# Varying a nanobody against PTS transporter subunit IIA

Our target was the PTS lactose/cellobiose transporter subunit IIA.

Target sequence: MELETIIFELISQAGNAKSMMFEALDEIKSGHIEKSRQIMKEASTELNKAHNAQTKLIQSEINGDKVDVSLLLIHAQDHLMSAVQTEDMIQILIEQQSQINELKKGRE

Starting nanobody, numbered sequentially along its chain: QLQLVESGGGLVQAGGSMRLSCAASGSIIDDWVGWHRQAPGKQRELVAAILGDRIGYDDSVKGRFTISRDNTKNTVYLQMNSLKVEDTAVYYCAREAESEGGLLYWGQGTQVTVSS

Computed backbone of the complex, before any changes:
Amino acid sequence: MELETIIFELISQAGNAKSMMFEALDEIKSGHIEKSRQIMKEASTELNKAHNAQTKLIQSEINGDKVDVSLLLIHAQDHLMSAVQTEDMIQILIEQQSQINELKKGRE
Amino acid sequence: QLQLVESGGGLVQAGGSMRLSCAASGSIIDDWVGWHRQAPGKQRELVAAILGDRIGYDDSVKGRFTISRDNTKNTVYLQMNSLKVEDTAVYYCAREAESEGGLLYWGQGTQVTVSS
Repeated sequence: MELETIIFELISQAGNAKSMMFEALDEIKSGHIEKSRQIMKEASTELNKAHNAQTKLIQSEINGDKVDVSLLLIHAQDHLMSAVQTEDMIQILIEQQSQINELKKGRE
Repeated sequence: QLQLVESGGGLVQAGGSMRLSCAASGSIIDDWVGWHRQAPGKQRELVAAILGDRIGYDDSVKGRFTISRDNTKNTVYLQMNSLKVEDTAVYYCAREAESEGGLLYWGQGTQVTVSS
């Protein structure tokens, strides 16, 4: 697999994971807690694929193939780190929304 | 807000050709656009992608598939030649607008069935 293809996979996987995280937040806001948690599991799996793509680059360099650093690769790494941070933030928001949902339920 | 509509799928005999289209609701000149596919029982995989003048292909389709972009029609194409039965899948167009915070937007998908 060529370097640009790995970079494009990383962009796709990080972007898809981030989109799924916002979908999960929307679901719990609508009261669909189980679906929200399932989507977050799928998003985490997708983010792990992005980490694995990054690992392939590291393995290629260890095996003696130099990996050229380009603005495209740096851009892809920014997407990965942004998705990692978004996962952490969305997880906190989901936990807080779960507590809000329970408080509303208790007042009914 | 960002909409993608795939078209061009259908039934084709092995060895045949087919062109898929992905029409976007706005300018795609600065965007990452990729074609993915999902065969029955398999995970969705990236097939080809374009960003600016950079193009990437999965090894399984290299030399057989060509991605291209028409900026005046805001449309990305996937020309598929020498089709094999294993190319049978739902093909999805995906778009990441750089100005949209790195979110990926998916089309609805178009079925490609390759018969032997």

Every structure and binding outcome here was computed, and none was measured.

## Trial 1: A49P/R54F

The binder was first altered by A49P/R54F. Its predicted grip was thereby loosened relative to the template, our name for the best design so far, which was still the starting sequence. In the binder's CDR2, A49 had rested against target F8, while R54 had formed a salt bridge with target E4 and touched L72. The variant could not be placed reliably, so a proline-strained backbone and a lost charge pair were only possible explanations. Both mutations were dropped.

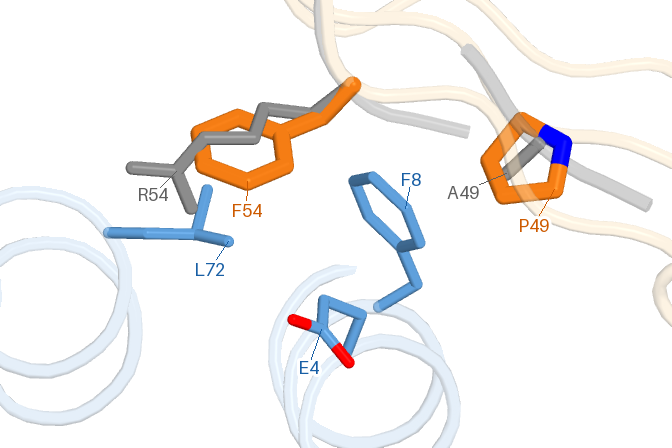
A49P/R54F near target E4, F8 and L72, with old side chains in gray, new ones in orange and target residues in blue. In every panel, a dashed line is a polar contact in that particular model; some don't hold up in repeat predictions, and the text doesn't count them.

## Trial 2: L104Y

Once L104Y was made, the binder was expected to grip more loosely than the template. This CDR3 leucine had lain along target S12, G15 and N16, its backbone hydrogen-bonding to G15 and S19. No dependable model showed where the tyrosine went, so we could say only that it did not suit this particular template, which stayed as it was.

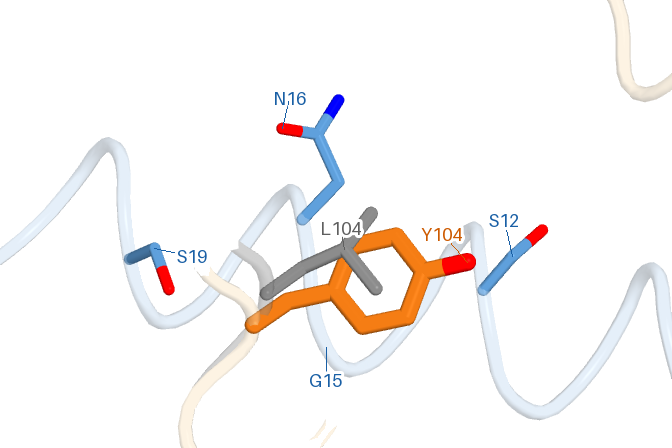
L104Y beside target S12, G15, N16 and S19.

## Trial 3: Y57F/L103F

Y57F/L103F, compared with the template, was predicted to preserve affinity. Binder position 57 bonded to target T5 through its backbone, and that bond survived the loss of the hydroxyl. In CDR3, F103 covered target K18 and F22 as leucine had, and also reached S19, without evident benefit. Neither mutation was kept.

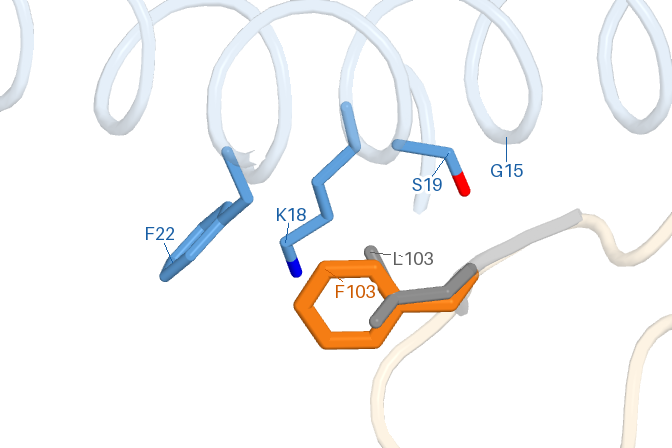
L103F with target G15, K18, S19 and F22.

## Trial 4: I50E/L104P

Carrying I50E/L104P, the binder was impaired in predicted binding, and the template stood. I50, in CDR2, had only grazed target F8, whereas L104 had made backbone bonds to target G15 and S19. Proline lacks an amide hydrogen and might have disrupted that bonding, and glutamate might have unsettled a hydrophobic position. The variant's placement was too uncertain to tell.

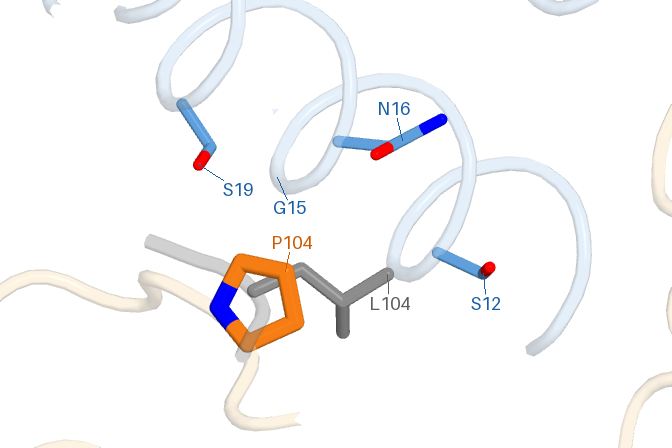
L104P with target S12, G15, N16 and S19.

## Trial 5: A49E/L103H/L104H

The binder was altered by A49E/L103H/L104H, and its computed grip was greatly loosened. The old side chains had offered nonpolar surfaces to the target: A49 to F8, L103 to K18 and F22, and L104 to the helix around G15. No trustworthy complex emerged, but making all of them charged or polar plausibly spoiled that packing. The set was discarded.

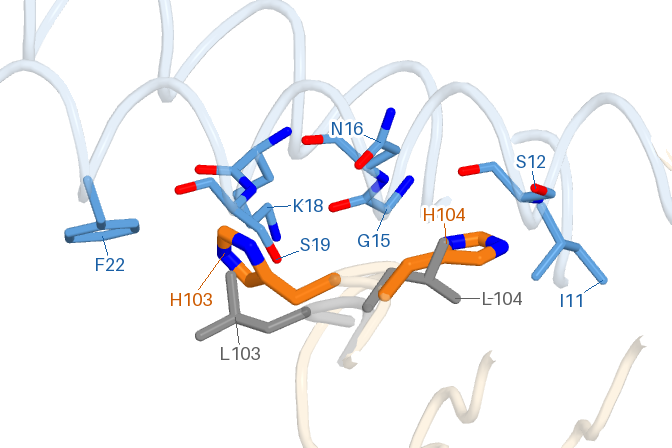
L103H/L104H laid onto the earlier design's pose, near target S12, G15, N16, K18 and F22.

## Trial 6: A49F/E98L

Once A49F/E98L was made, the binder was predicted to hold far more loosely than the template, which was retained. Phenylalanine added bulk where alanine had met target F8, and leucine could not supply the side-chain hydrogen bond from CDR3's E98 to target H75. Either could have mattered, and there was no reliable structure to consult.

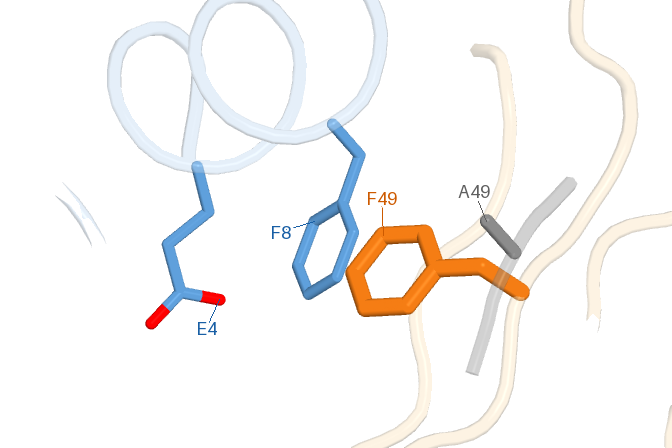
A49F near target E4 and F8.

## Trial 7: E96Q/L103M

E96Q/L103M was predicted to enhance affinity, and the variant became the template. In CDR3, E96 had packed against and hydrogen-bonded to target H79, while neutral Q96 merely brushed I11, G15 and H79. The binder's M103 kept target K18 and F22 and added S19. Shedding a charge may have helped, as may methionine's flexible fit along the helix, but the mutations came together and neither could take the credit.

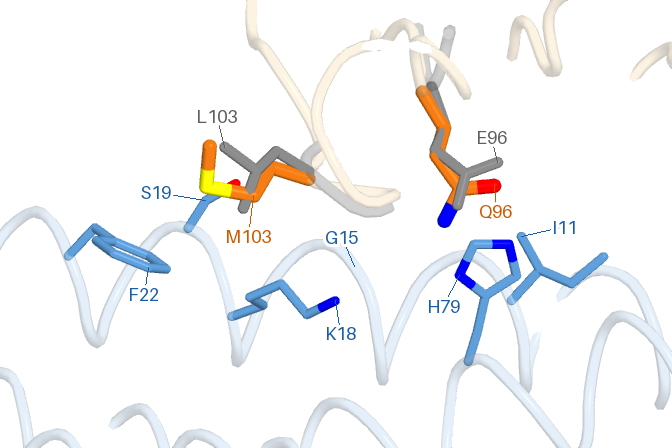
E96Q/L103M among target I11, G15, K18, S19, F22 and H79.

## Trial 8: W32M

Carrying W32M, the binder was greatly improved in predicted binding, and the mutation was carried forward. This CDR1 methionine touched the same target residues as tryptophan: F8, I11 and S12. Elsewhere, binder D59 gained a hydrogen bond to the backbone of target M1, binder H36 lost its bond to S12, and binder R54 stopped packing against E4. Those exchanges hardly explained so large a gain. Perhaps a slender, flexible chain fitted this largely hydrophobic patch more comfortably than a rigid ring.

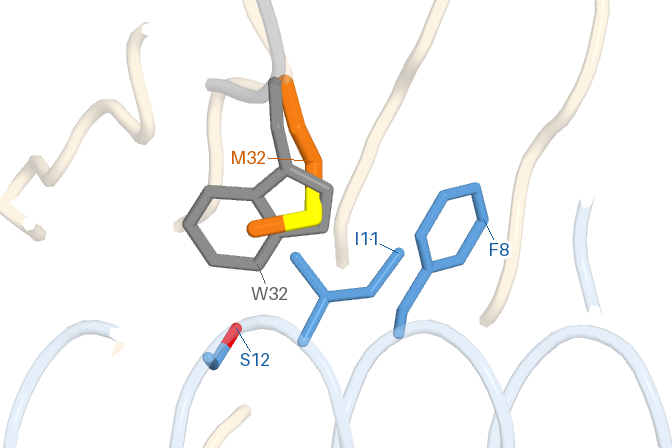
W32M against target F8, I11 and S12.

## Trial 9: R54V/Q96N/L104Y

The binder was altered by R54V/Q96N/L104Y. Its modelled grip was thereby tightened, giving us a new template. V54 traded the salt bridge with target E4 for packing against E4, F8 and L72. Q96 had by now settled against target I11 and bonded to H79; the shorter N96 kept only I11. Y104 retained leucine's packing and the bond to target S19, but lost the backbone bond to G15. Binder K62 also gained packing against target E2.

Remember that L104Y alone had fared worse. Its effect may have depended on its surroundings, or its companions may have outweighed a cost.

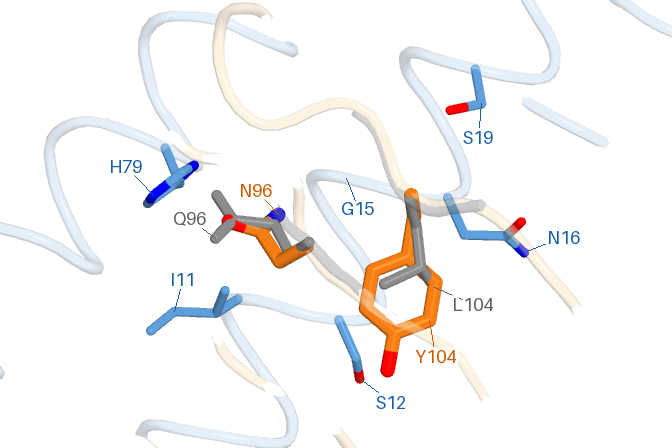
Q96N/L104Y with target I11, S12, G15, N16, S19 and H79.

## Trial 10: L51D/V54I/Y57T

Once L51D/V54I/Y57T was made, the binder was expected to grip about as tightly as the template, which stayed. Each CDR2 replacement kept its predecessor's target partners: F8 for D51; E4, F8 and L72 for I54; and T5 for the backbone of T57. Although binder M32 slipped off target S12 and K62 no longer packed against E2, the mutated positions appeared tolerant.

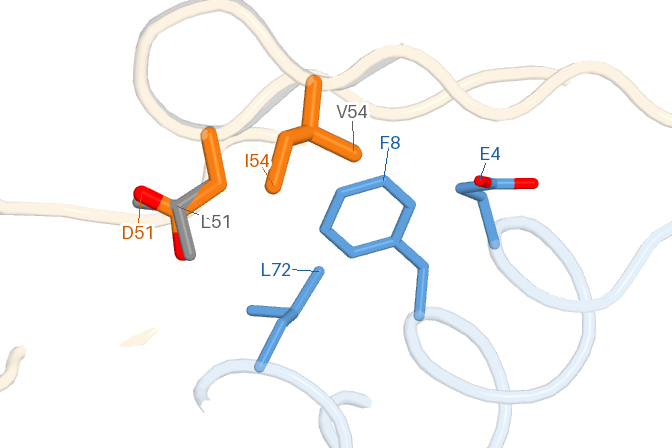
L51D/V54I near target E4, F8 and L72.

## Trial 11: Y57F/N96D/G102P

Y57F/N96D/G102P was predicted to reduce affinity sharply, and was dropped. Yet D96 added hydrogen bonds to target H75 and H79, P102 pressed on H79 where glycine had only skimmed it, and F57 kept its bond to target T5. Meanwhile binder E98 lost its bond to H79, and packing against target S12 and E2 diminished. Since Y57F had been tolerated earlier, the likelier culprits were the renewed charge at 96 or a stiffened CDR3.

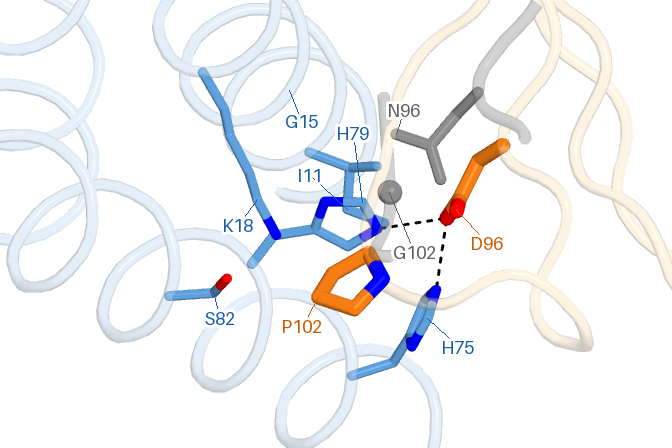
N96D/G102P near target I11, G15, H75 and H79.

## Trial 12: L51W/D58Y

Carrying L51W/D58Y, the binder was essentially unchanged in predicted binding. W51 reached beyond target F8 to L72 and H75. Y58 removed a negative charge close to target E9 and leaned on M1. Both looked chemically attractive, but together they brought no clear gain, perhaps offset by binder K62's lost packing against target E2. The template remained.

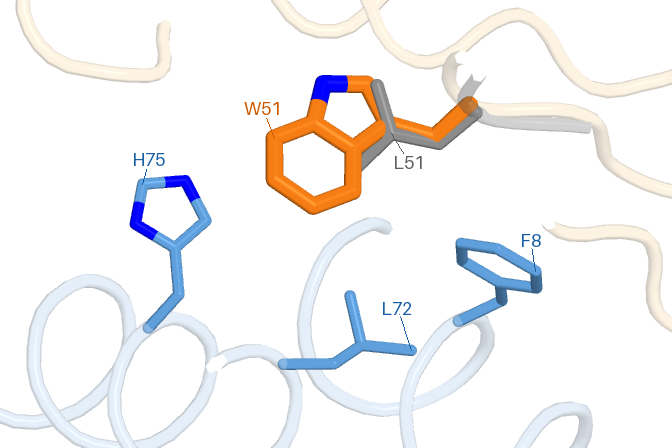
L51W with target F8, L72 and H75.

## Trial 13: G101Y/G102N

The binder was altered by G101Y/G102N, and its computed grip was loosened. Y101 preserved the backbone bond to target K18, and N102 sat more fully against target H79, but binder E98 lost its bonds to H75 and H79. The glycines may have given CDR3 the room or flexibility to position E98. Both stayed in the template.

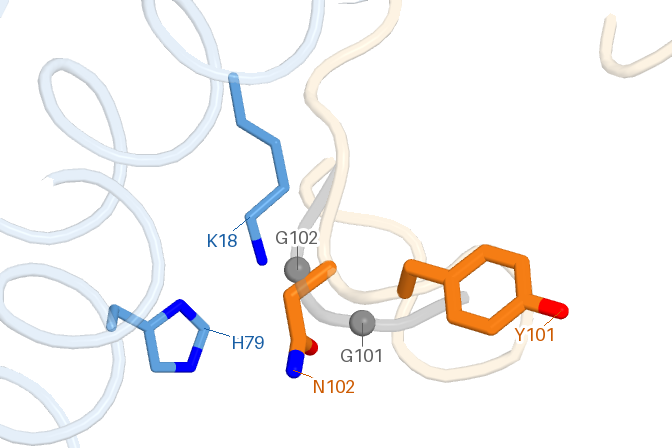
G101Y/G102N beside target K18 and H79.

## Trial 14: G56T

Once G56T was made, the binder was predicted to grip more loosely, so glycine was retained. It had scarcely met target T5 and F8, whereas threonine packed against both and hydrogen-bonded to T5. But consider the neighbors: binder Y57 lost its backbone bond to T5, and D59 its bond to target M1. The added side chain probably displaced this stretch of the binder.

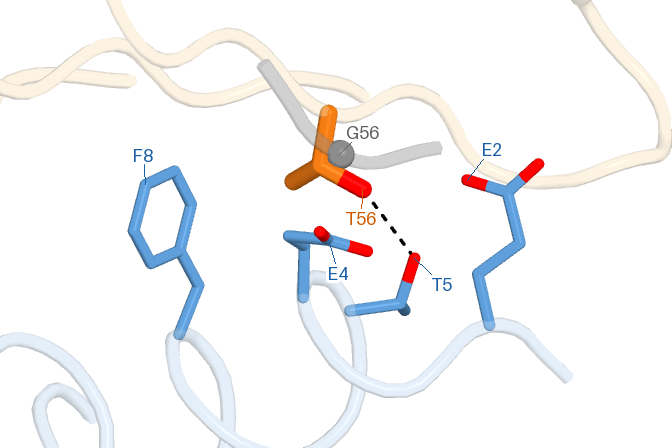
G56T near target E2, E4, T5 and F8.

## Trial 15: N96T

N96T, compared with the template, was predicted to preserve affinity. Threonine rested on target I11 just as asparagine had, suggesting that either small, neutral side chain would serve. Binder Y104 regained its backbone bond to target G15, as it had in the previous three trials, again with no net advantage. The template kept N96.

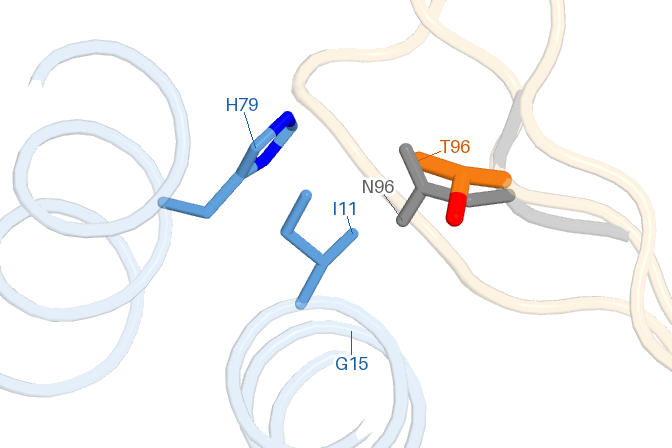
N96T with target I11, G15 and H79.

## Trial 16: M32I/L51N

Carrying M32I/L51N, the binder was impaired in modelled binding, and the pair was set aside. I32 held target F8 and I11 but no longer reached S12, while N51 still met F8. Position 51 had accommodated very different residues, so suspicion fell on the shorter, branched isoleucine, though it was not tested alone.

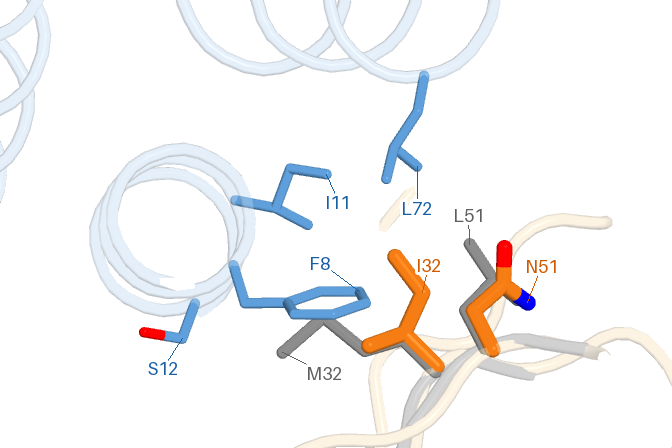
M32I/L51N against target F8, I11, S12 and L72.

## Trial 17: A49F/N96H/Y104T

The binder was altered by A49F/N96H/Y104T. Its predicted grip became far looser, and the template stood. F49 extended from target F8 to E4, H96 stayed on target I11, and T104 exchanged some packing for extra hydrogen bonds to the target's backbone. However, binder Y57 lost its bond to T5, and M32 left S12. Bulk at 49 may have shifted the interface, although the other mutations could have contributed.

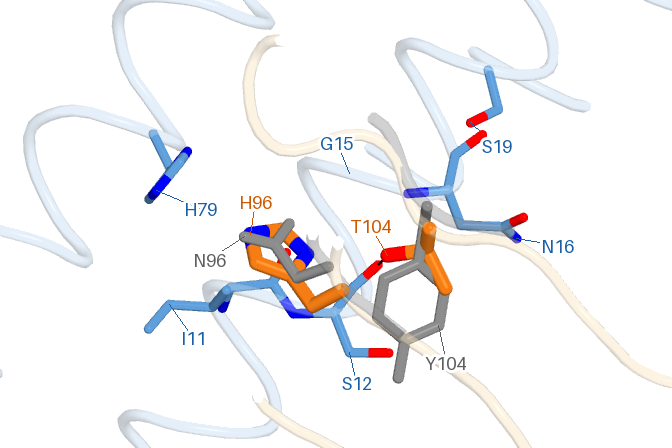
N96H/Y104T among target I11, S12, G15, N16, S19 and H79.

## Trial 18: M32W/V33T/Y104L

Once M32W/V33T/Y104L was made, the binder was expected to hold far more loosely, and nothing was kept. W32 left target S12 and spread onto I7, L72 and H75. Binder position 33 made no consistent contact either way, and L104 regained the backbone bond to target G15 but lost S12. Given trial 8, the returning tryptophan was the likeliest cause, despite its wider reach.

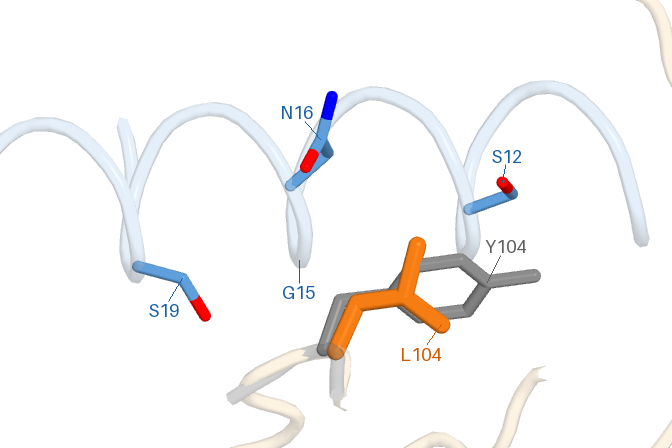
Y104L beside target S12, G15, N16 and S19.

## Trial 19: A49V/G56M/Y104L

A49V/G56M/Y104L was predicted to reduce affinity greatly, and was discarded. V49 still met target F8, M56 pressed against T5 and F8, and L104 again traded target S12 for the G15 bond. Despite new hydrogen bonds from CDR3, binder L46 lost target F8 and E9, and V54 lost E4. Enlarging two small residues plausibly wedged their neighbors away from the helix.

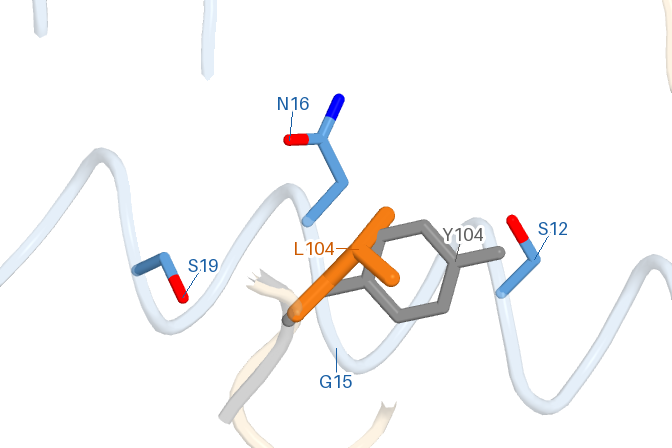
Y104L with target S12, G15, N16 and S19.

## What this target wants from a binder

The best design overall came from trial 9 and carried W32M/R54V/E96N/L103M/L104Y. It was predicted to bind far better than the start, with a confidently modelled interface.

Final sequence: QLQLVESGGGLVQAGGSMRLSCAASGSIIDDMVGWHRQAPGKQRELVAAILGDVIGYDDSVKGRFTISRDNTKNTVYLQMNSLKVEDTAVYYCARNAESEGGMYYWGQGTQVTVSS

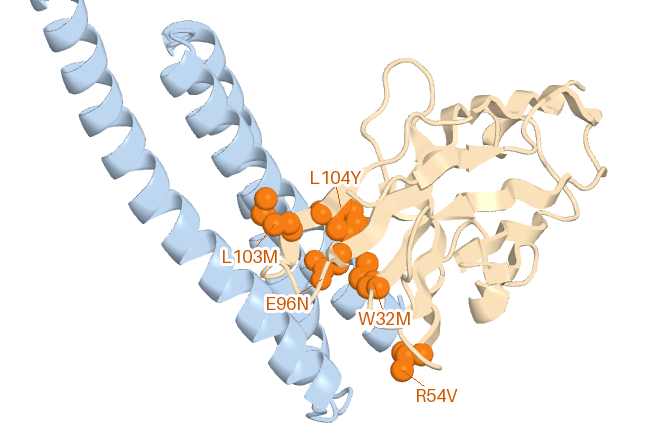
The whole final complex, with the target in pale blue, the binder in pale orange and side chains that differ from the start as orange spheres.

So what did the predictions favor? Around target F8 and I11, they favored nonpolar packing without excess bulk. Methionine at binder position 32 was the clearest single gain, and it sat alongside L46, V54 and the small A49 and G56. Positions 51 and 57 accepted varied side chains.

In CDR3, they favored a small, neutral asparagine or threonine at 96, glycines at 101 and 102, and E98 bonded to target H75 and H79. A hydrophobic residue at 103 covered target K18 and F22. Position 104 lay along target S12, G15 and N16, although its tyrosine succeeded only in company. From the framework, Q43, D59, K62 and W106 made polar links to target K49, M1, E2 and N16, respectively.

The predictions argued against tryptophan at 32 and anything larger than glycine at 56. Less directly, since the mutations came in groups, they argued against enlarging 49, placing a negative charge at 96, or replacing the CDR3 glycines. Above all, they tended to disfavor new contacts that came at the expense of a neighbor's hold on the target.